The starting design is a 63-residue minibinder that lays two helices against a polyhydroxyalkanoic acid synthase from Bacteriovoracales.

Target sequence, possibly a single domain: MGIKIDYLNMKDSNEAYQKVKTLITPEYIEKFQVKADINYDDDKKIVKAKGTGFTLVLCFLDQHCDVDLDLSFLLKPLKSKILEKIERQIKKNL

Starting binder: SYQESPETREAYRALAREIAVFLLMLGGEKPSPAKIRRMANELLPDLHRILEREAAEEEAAQQ

Predicted structure:
Amino acid sequence: MGIKIDYLNMKDSNEAYQKVKTLITPEYIEKFQVKADINYDDDKKIVKAKGTGFTLVLCFLDQHCDVDLDLSFLLKPLKSKILEKIERQIKKNL
Amino acid sequence: SYQESPETREAYRALAREIAVFLLMLGGEKPSPAKIRRMANELLPDLHRILEREAAEEEAAQQ
């Protein structure tokens, strides 16, 4: 269970999904050595980012984006804090 | 009180750094070393507080 983020600046789920895909920049991932696998499911409008200690799933539904965050055992106490920051950052563009 | 090993502390910083880069991208910001450090440092104090709280709860449960 995570959080949901309403679309404020985007018209629909497709626009929001495409926007987030443009924000996730492979060049920055490589430049700063982020060890994350990013997978996109265009049919379901799902972005899945699997890093060393986290798995983030963004599901773009009709009226909101569902954010689900799974953390390694050591990071689990930070879940609410990280979700709060994800919400603040994503809302800047959605 | 909890004291972490240097290896554990470095692991926390590395994870916080990876998360920080991702957070900056999601916000449409261009990651830079200074922005990454600032964002990662916002995560580290919460981790220390959580670990200290868990250690204190373990001590209370023992007596």

The binder's first helix sets I19, V21, F22, L23, M25 and L26 against a largely hydrophobic surface, while E18 hydrogen-bonds to T52 in a target loop. The second helix runs past target P77 and L78 and forms salt bridges with target K81 and K85. All structures and changes in binding here come from computation, not experiment.

## Step 1: M25R

M25R is predicted to weaken binding. Near the end of the first helix, methionine nestles among target I24, T25, Y28 and I29. Arginine keeps Y28 and hydrogen-bonds to the backbone of target L23, while binder K30 and P31 lose Y28. In this setting, the new bond apparently fails to repay the lost packing. The start remains the working design.

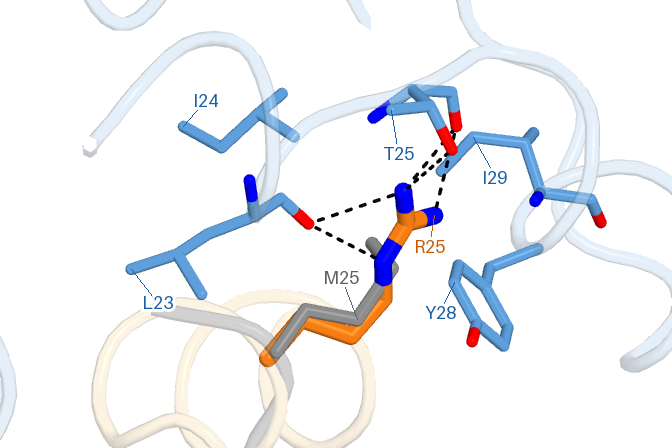
M25R beside target L23, I24, T25, Y28 and I29, with the old side chain gray, the new one orange and target residues blue. Here and below, any dashes link polar atoms that lie close in one sampled model; the text counts only contacts that most of the models share.

## Step 2: L15G+F22M+R37E

Together, L15G+F22M+R37E are predicted to be neutral. Glycine gives up most of leucine's contact with target T52 and L75, and methionine exchanges target I24, I38, A49 and L56 for F54. Position 37 has no lasting partner either way. Gains and losses could be cancelling, and none of the edits is kept.

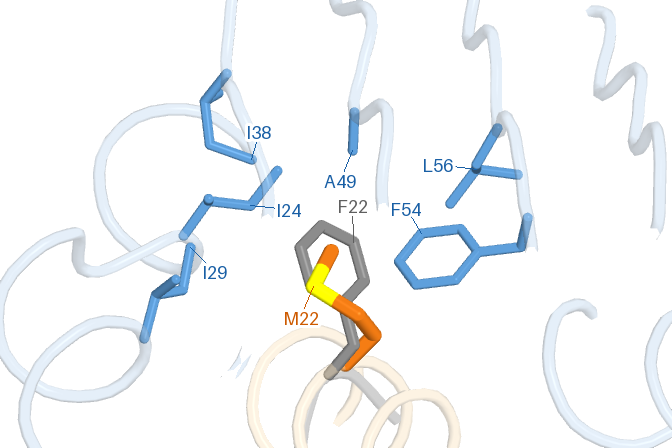
F22M among target I24, I38, A49, F54 and L56.

## Step 3: L23F

With L23F, the modelled interaction gets weaker. The ring keeps K85 and I86 on the target helix and adds I82, but target Q89 loses its hydrogen bonds to this residue's backbone and to binder E29. Binder I19 also loses target I82, suggesting that the ring crowds its neighbours. Leucine stays.

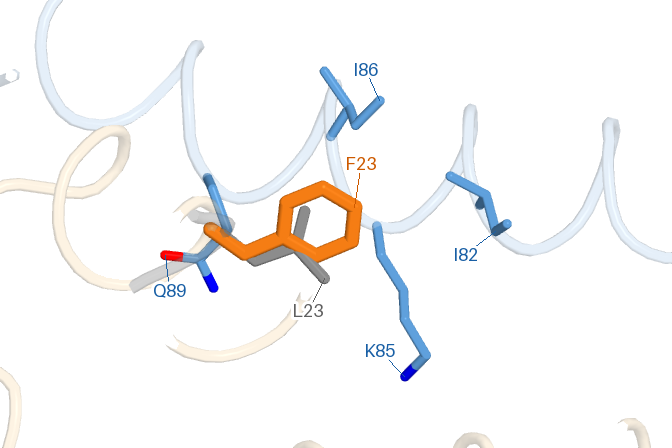
L23F against target I82, K85, I86 and Q89.

## Step 4: M25W+L26E+G27S

The combination M25W+L26E+G27S is predicted to be strongly deleterious and is dropped. Beforehand, M25 lies against target I24 and its neighbours, L26 touches target I90, and the G27 backbone bonds to target N93. The variant cannot be placed reliably. A charge at a hydrophobic contact is one possible cause, but no edit is isolated.

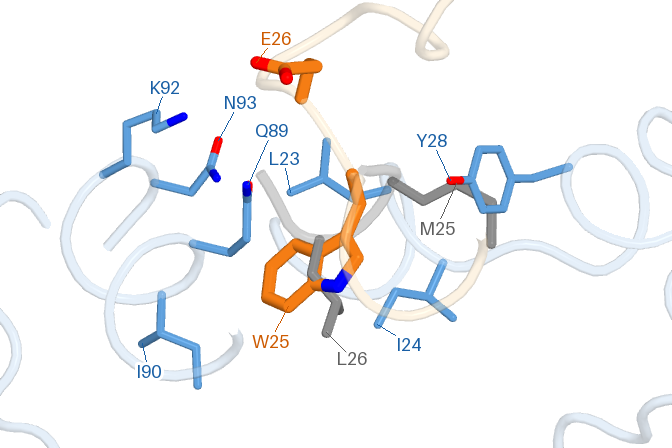
M25W and L26E with target I24, Y28, I90 and N93.

## Step 5: Y12Q

Y12Q is predicted to strengthen binding. Tyrosine, in the first helix, rests on target L74. Glutamine touches both L74 and L75 and hydrogen-bonds to the L74 backbone, so a slimmer, flexible amide may fit this spot better. Contacts also rearrange around binder A11, L15, I19 and F22. The edit enters the working design.

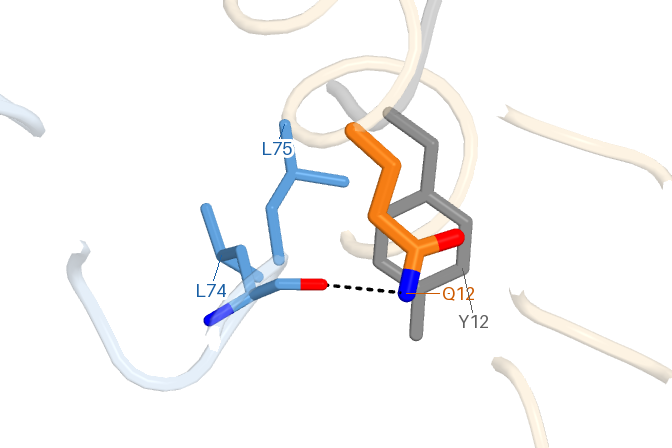
Y12Q beside target L74 and L75.

## Step 6: I50P

The modelled interaction weakens with I50P. Isoleucine leans on target P77, whereas proline finds no stable partner. Proline also lacks the backbone NH that helices rely on and may distort the second helix. Isoleucine is retained.

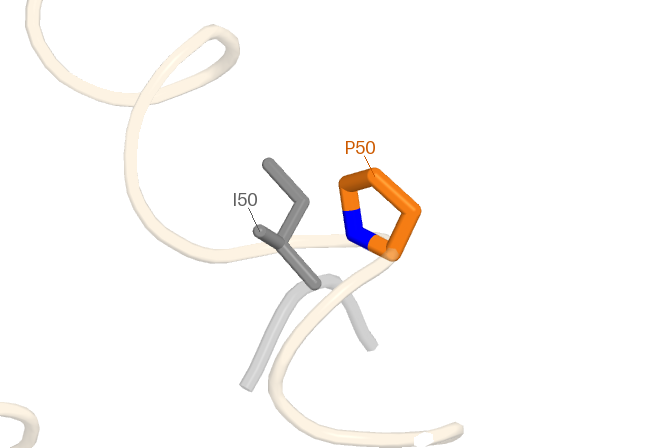
I50P, with the old binder overlaid on the new pose and no target residue near enough to draw.

## Step 7: E4P+F22M+M25R

E4P+F22M+M25R is predicted to be beneficial. Loop position 4 makes no lasting contact before or after. At 22, the ring's contacts with target V34, A36, I38, A49 and F54 give way to methionine's with F54, L56 and I86. R25 trades methionine's packing for hydrogen bonds to the backbone of target T25 and E27, and Q12 loses its hold on target L74.

M25R alone is unfavourable in step 1, where it bonds elsewhere, so its effect may depend on context. All three edits are carried forward, with no way to assign the credit.

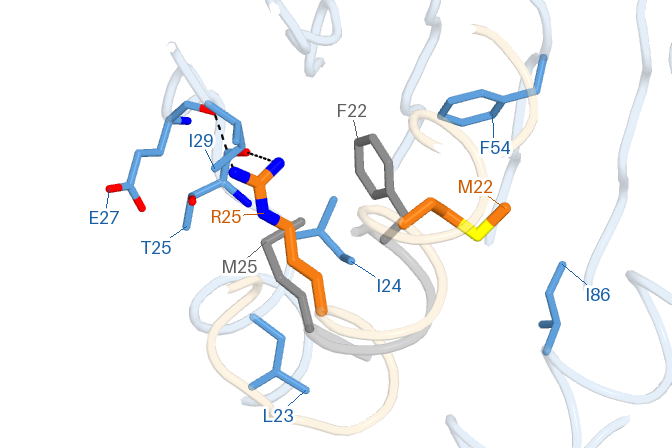
F22M and M25R with target I24, T25, E27, F54 and I86.

## Step 8: E18L

E18L is predicted to weaken binding greatly. Glutamate lies against target G51, T52 and F54 and hydrogen-bonds to the backbone of T52 and G53. Leucine's side chain cannot make those bonds. It settles against target V34, A49 and F54, and the binder shifts, suggesting that the carboxylate holds the helix in register. E18 stays.

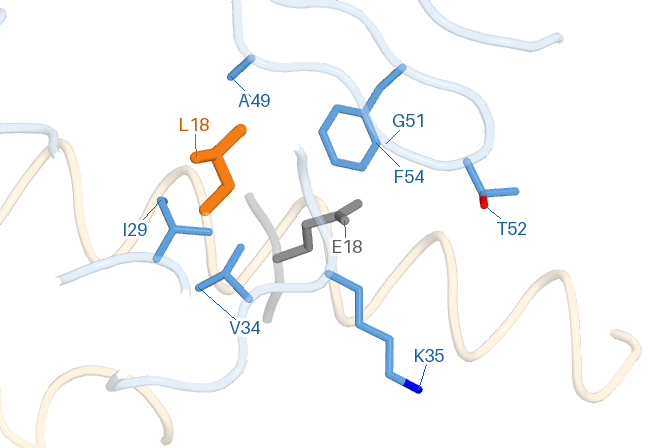
E18L near target V34, A49, G51, T52 and F54.

## Step 9: I50M

I50M leaves the modelled interaction essentially unchanged. Methionine meets target P77 as isoleucine does, and binder L47 gains target L75. Read with step 6, this suggests that a helix-compatible hydrophobic residue suffices here. The working design keeps I50.

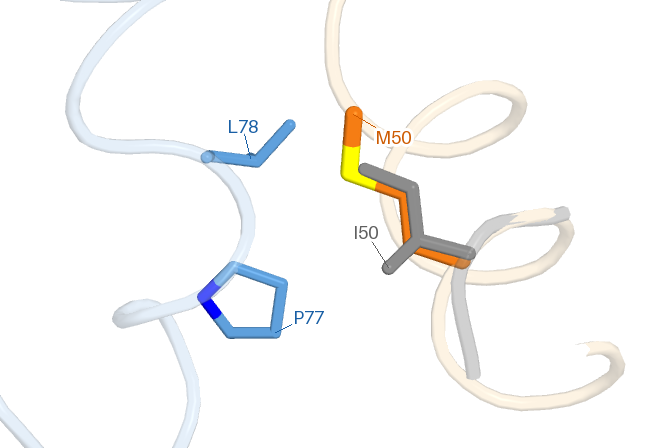
I50M beside target P77 and L78.

## Step 10: G28I

With G28I, the modelled interaction gets much weaker. Glycine, in the loop between the binder's helices, only grazes target L23 and N93, and the variant has no dependable placement. The turn may need glycine's backbone freedom or lack room for a branched side chain. Glycine remains.

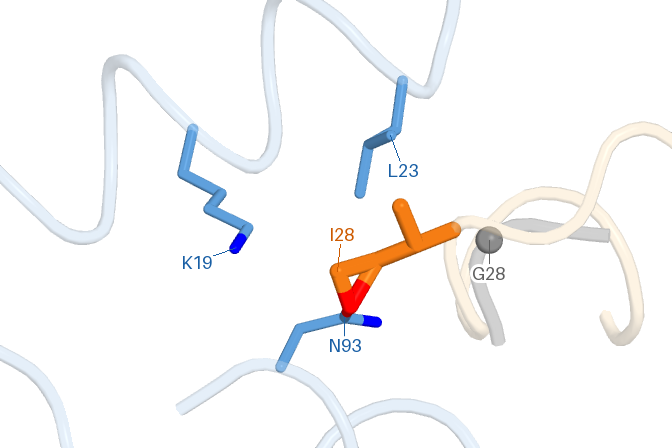
G28I with target K19, L23 and N93.

## Step 11: D46E

D46E makes the modelled interaction stronger. Aspartate, in the second helix, forms a salt bridge with target K81, while glutamate lies against target L78 instead. Its extra methylene may offer useful nonpolar contact at the same charge, though the contacts do not show why this outweighs a salt bridge. E46 joins the working design.

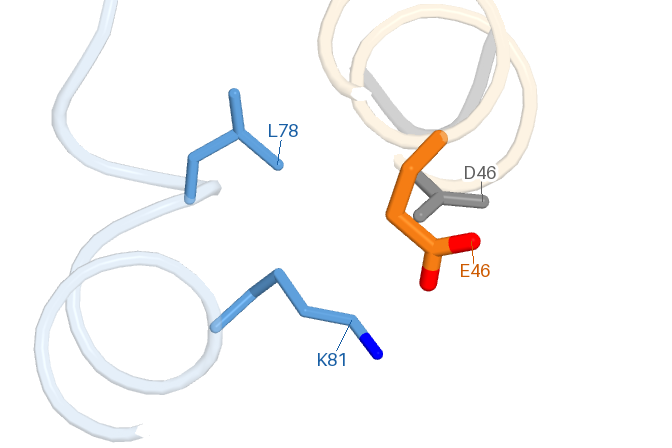
D46E beside target L78 and K81.

## Step 12: A11M+R25W+E42D

A11M+R25W+E42D is predicted to be deleterious. M11 makes fuller contact with target L74 than alanine does. Tryptophan touches target I24 and I29 but gives up arginine's bonds to the target backbone, and the shorter D42 loses the salt bridge to target K85. Either polar loss could matter, but the edits are not separated. All three are set aside.

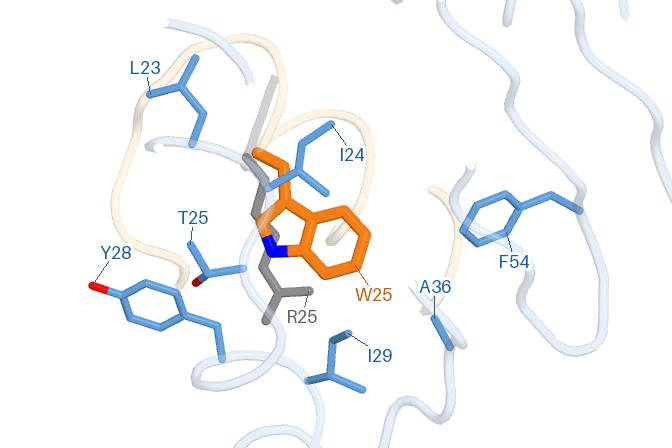
R25W among target I24, T25, Y28 and I29.

## Step 13: E18I

A large loss of binding is predicted for E18I. Isoleucine reaches target V34 and F54 but forfeits the backbone bonds to T52 and G53. As with leucine, hydrophobic contact seems a poor substitute for hydrogen bonding to this loop. Glutamate is kept.

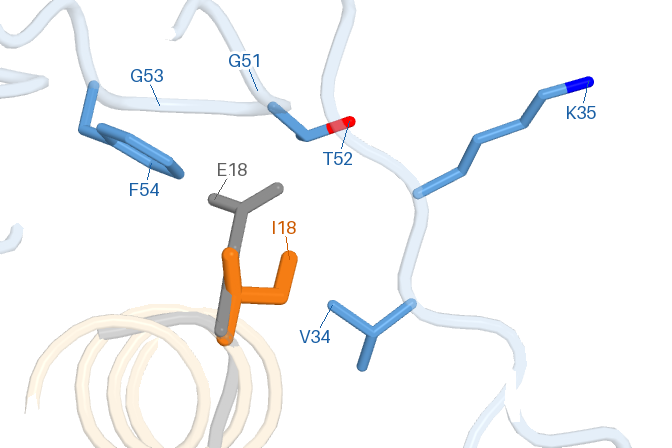
E18I near target V34, T52, G53 and F54.

## Step 14: I19M

I19M is predicted to have little effect. Methionine preserves isoleucine's contacts with target F54 and I82 and loses L75, while other binder residues both gain and lose partners. This hydrophobic site appears to accept either shape, and the working design retains I19.

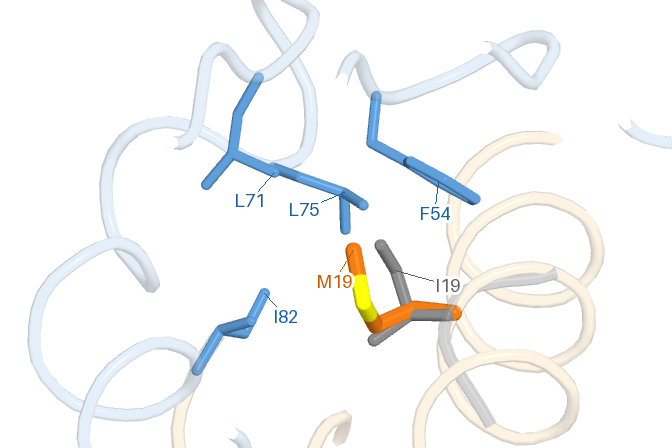
I19M among target F54, L71, L75 and I82.

## Step 15: E18R

E18R is predicted to be severely deleterious and is discarded. No trustworthy bound arrangement emerges. Arginine is longer, positive and a hydrogen-bond donor, so it probably cannot replace a carboxylate accepting bonds from the backbone of target T52 and G53.

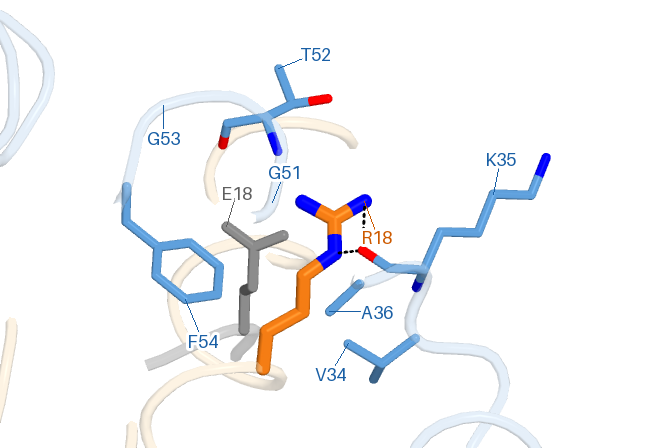
E18R with target K35, G51, T52, G53 and F54.

## Step 16: Q3N

Predicted binding holds steady with Q3N. Neither amide, in the binder's N-terminal loop, engages the target consistently, which probably explains the indifference. Q3 stays.

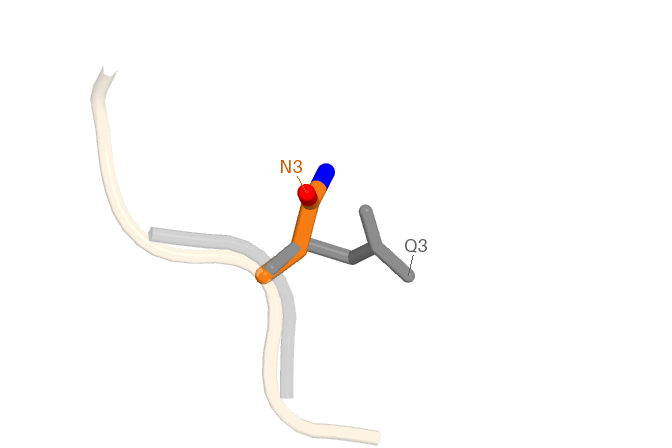
Q3N, with no target residue close enough to show.

## Step 17: L47F

L47F is predicted to be neutral. In the second helix, phenylalanine keeps target L78 and exchanges P77 for I82. Binder L15 changes partners, and E18 loses its bond to the backbone of target G53 while gaining one to T52. These adjustments seem to balance, and the edit is not adopted.

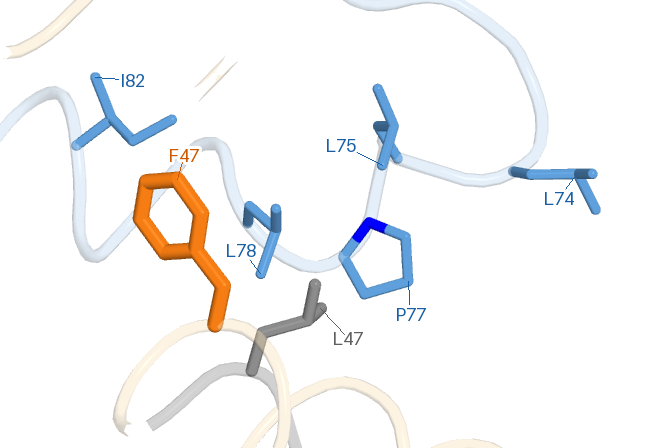
L47F among target L75, P77, L78 and I82.

## The resulting design

The best design is the working design from step 11. It carries E4P+Y12Q+F22M+M25R+D46E and is predicted to bind far more strongly than the start, with a confidently modelled interface.

Final binder: SYQPSPETREAQRALAREIAVMLLRLGGEKPSPAKIRRMANELLPELHRILEREAAEEEAAQQ

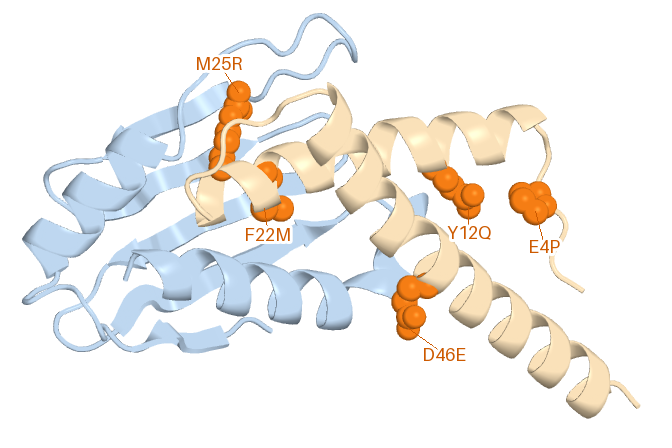
The final complex, with the target pale blue, the binder pale orange and side chains that differ from the start as orange spheres.

## What this target wants

The predictions favor glutamate at binder position 18, bonded to the backbone of target T52 and G53. Around it, they favor hydrophobic side chains at 19, 22, 23 and 26, facing target F54, L56, I82, I86 and I90, with leucine preferred to phenylalanine at 23. Glutamine does better than tyrosine at 12. Arginine at 25 can bond to the target's backbone, but its only predicted success comes alongside P4 and M22.

On the second helix, the favored design pairs E42 with target K85, has glutamate rather than aspartate at 46, and covers target P77 and L78 with hydrophobic residues at 43, 47 and 50. Methionine is tolerated at 19 or 50, and phenylalanine at 47.

The predictions argue against hydrophobic or positive residues at 18, a bulky replacement for G28, proline at 50, and the combined change M25W+L26E+G27S at the end of the first helix.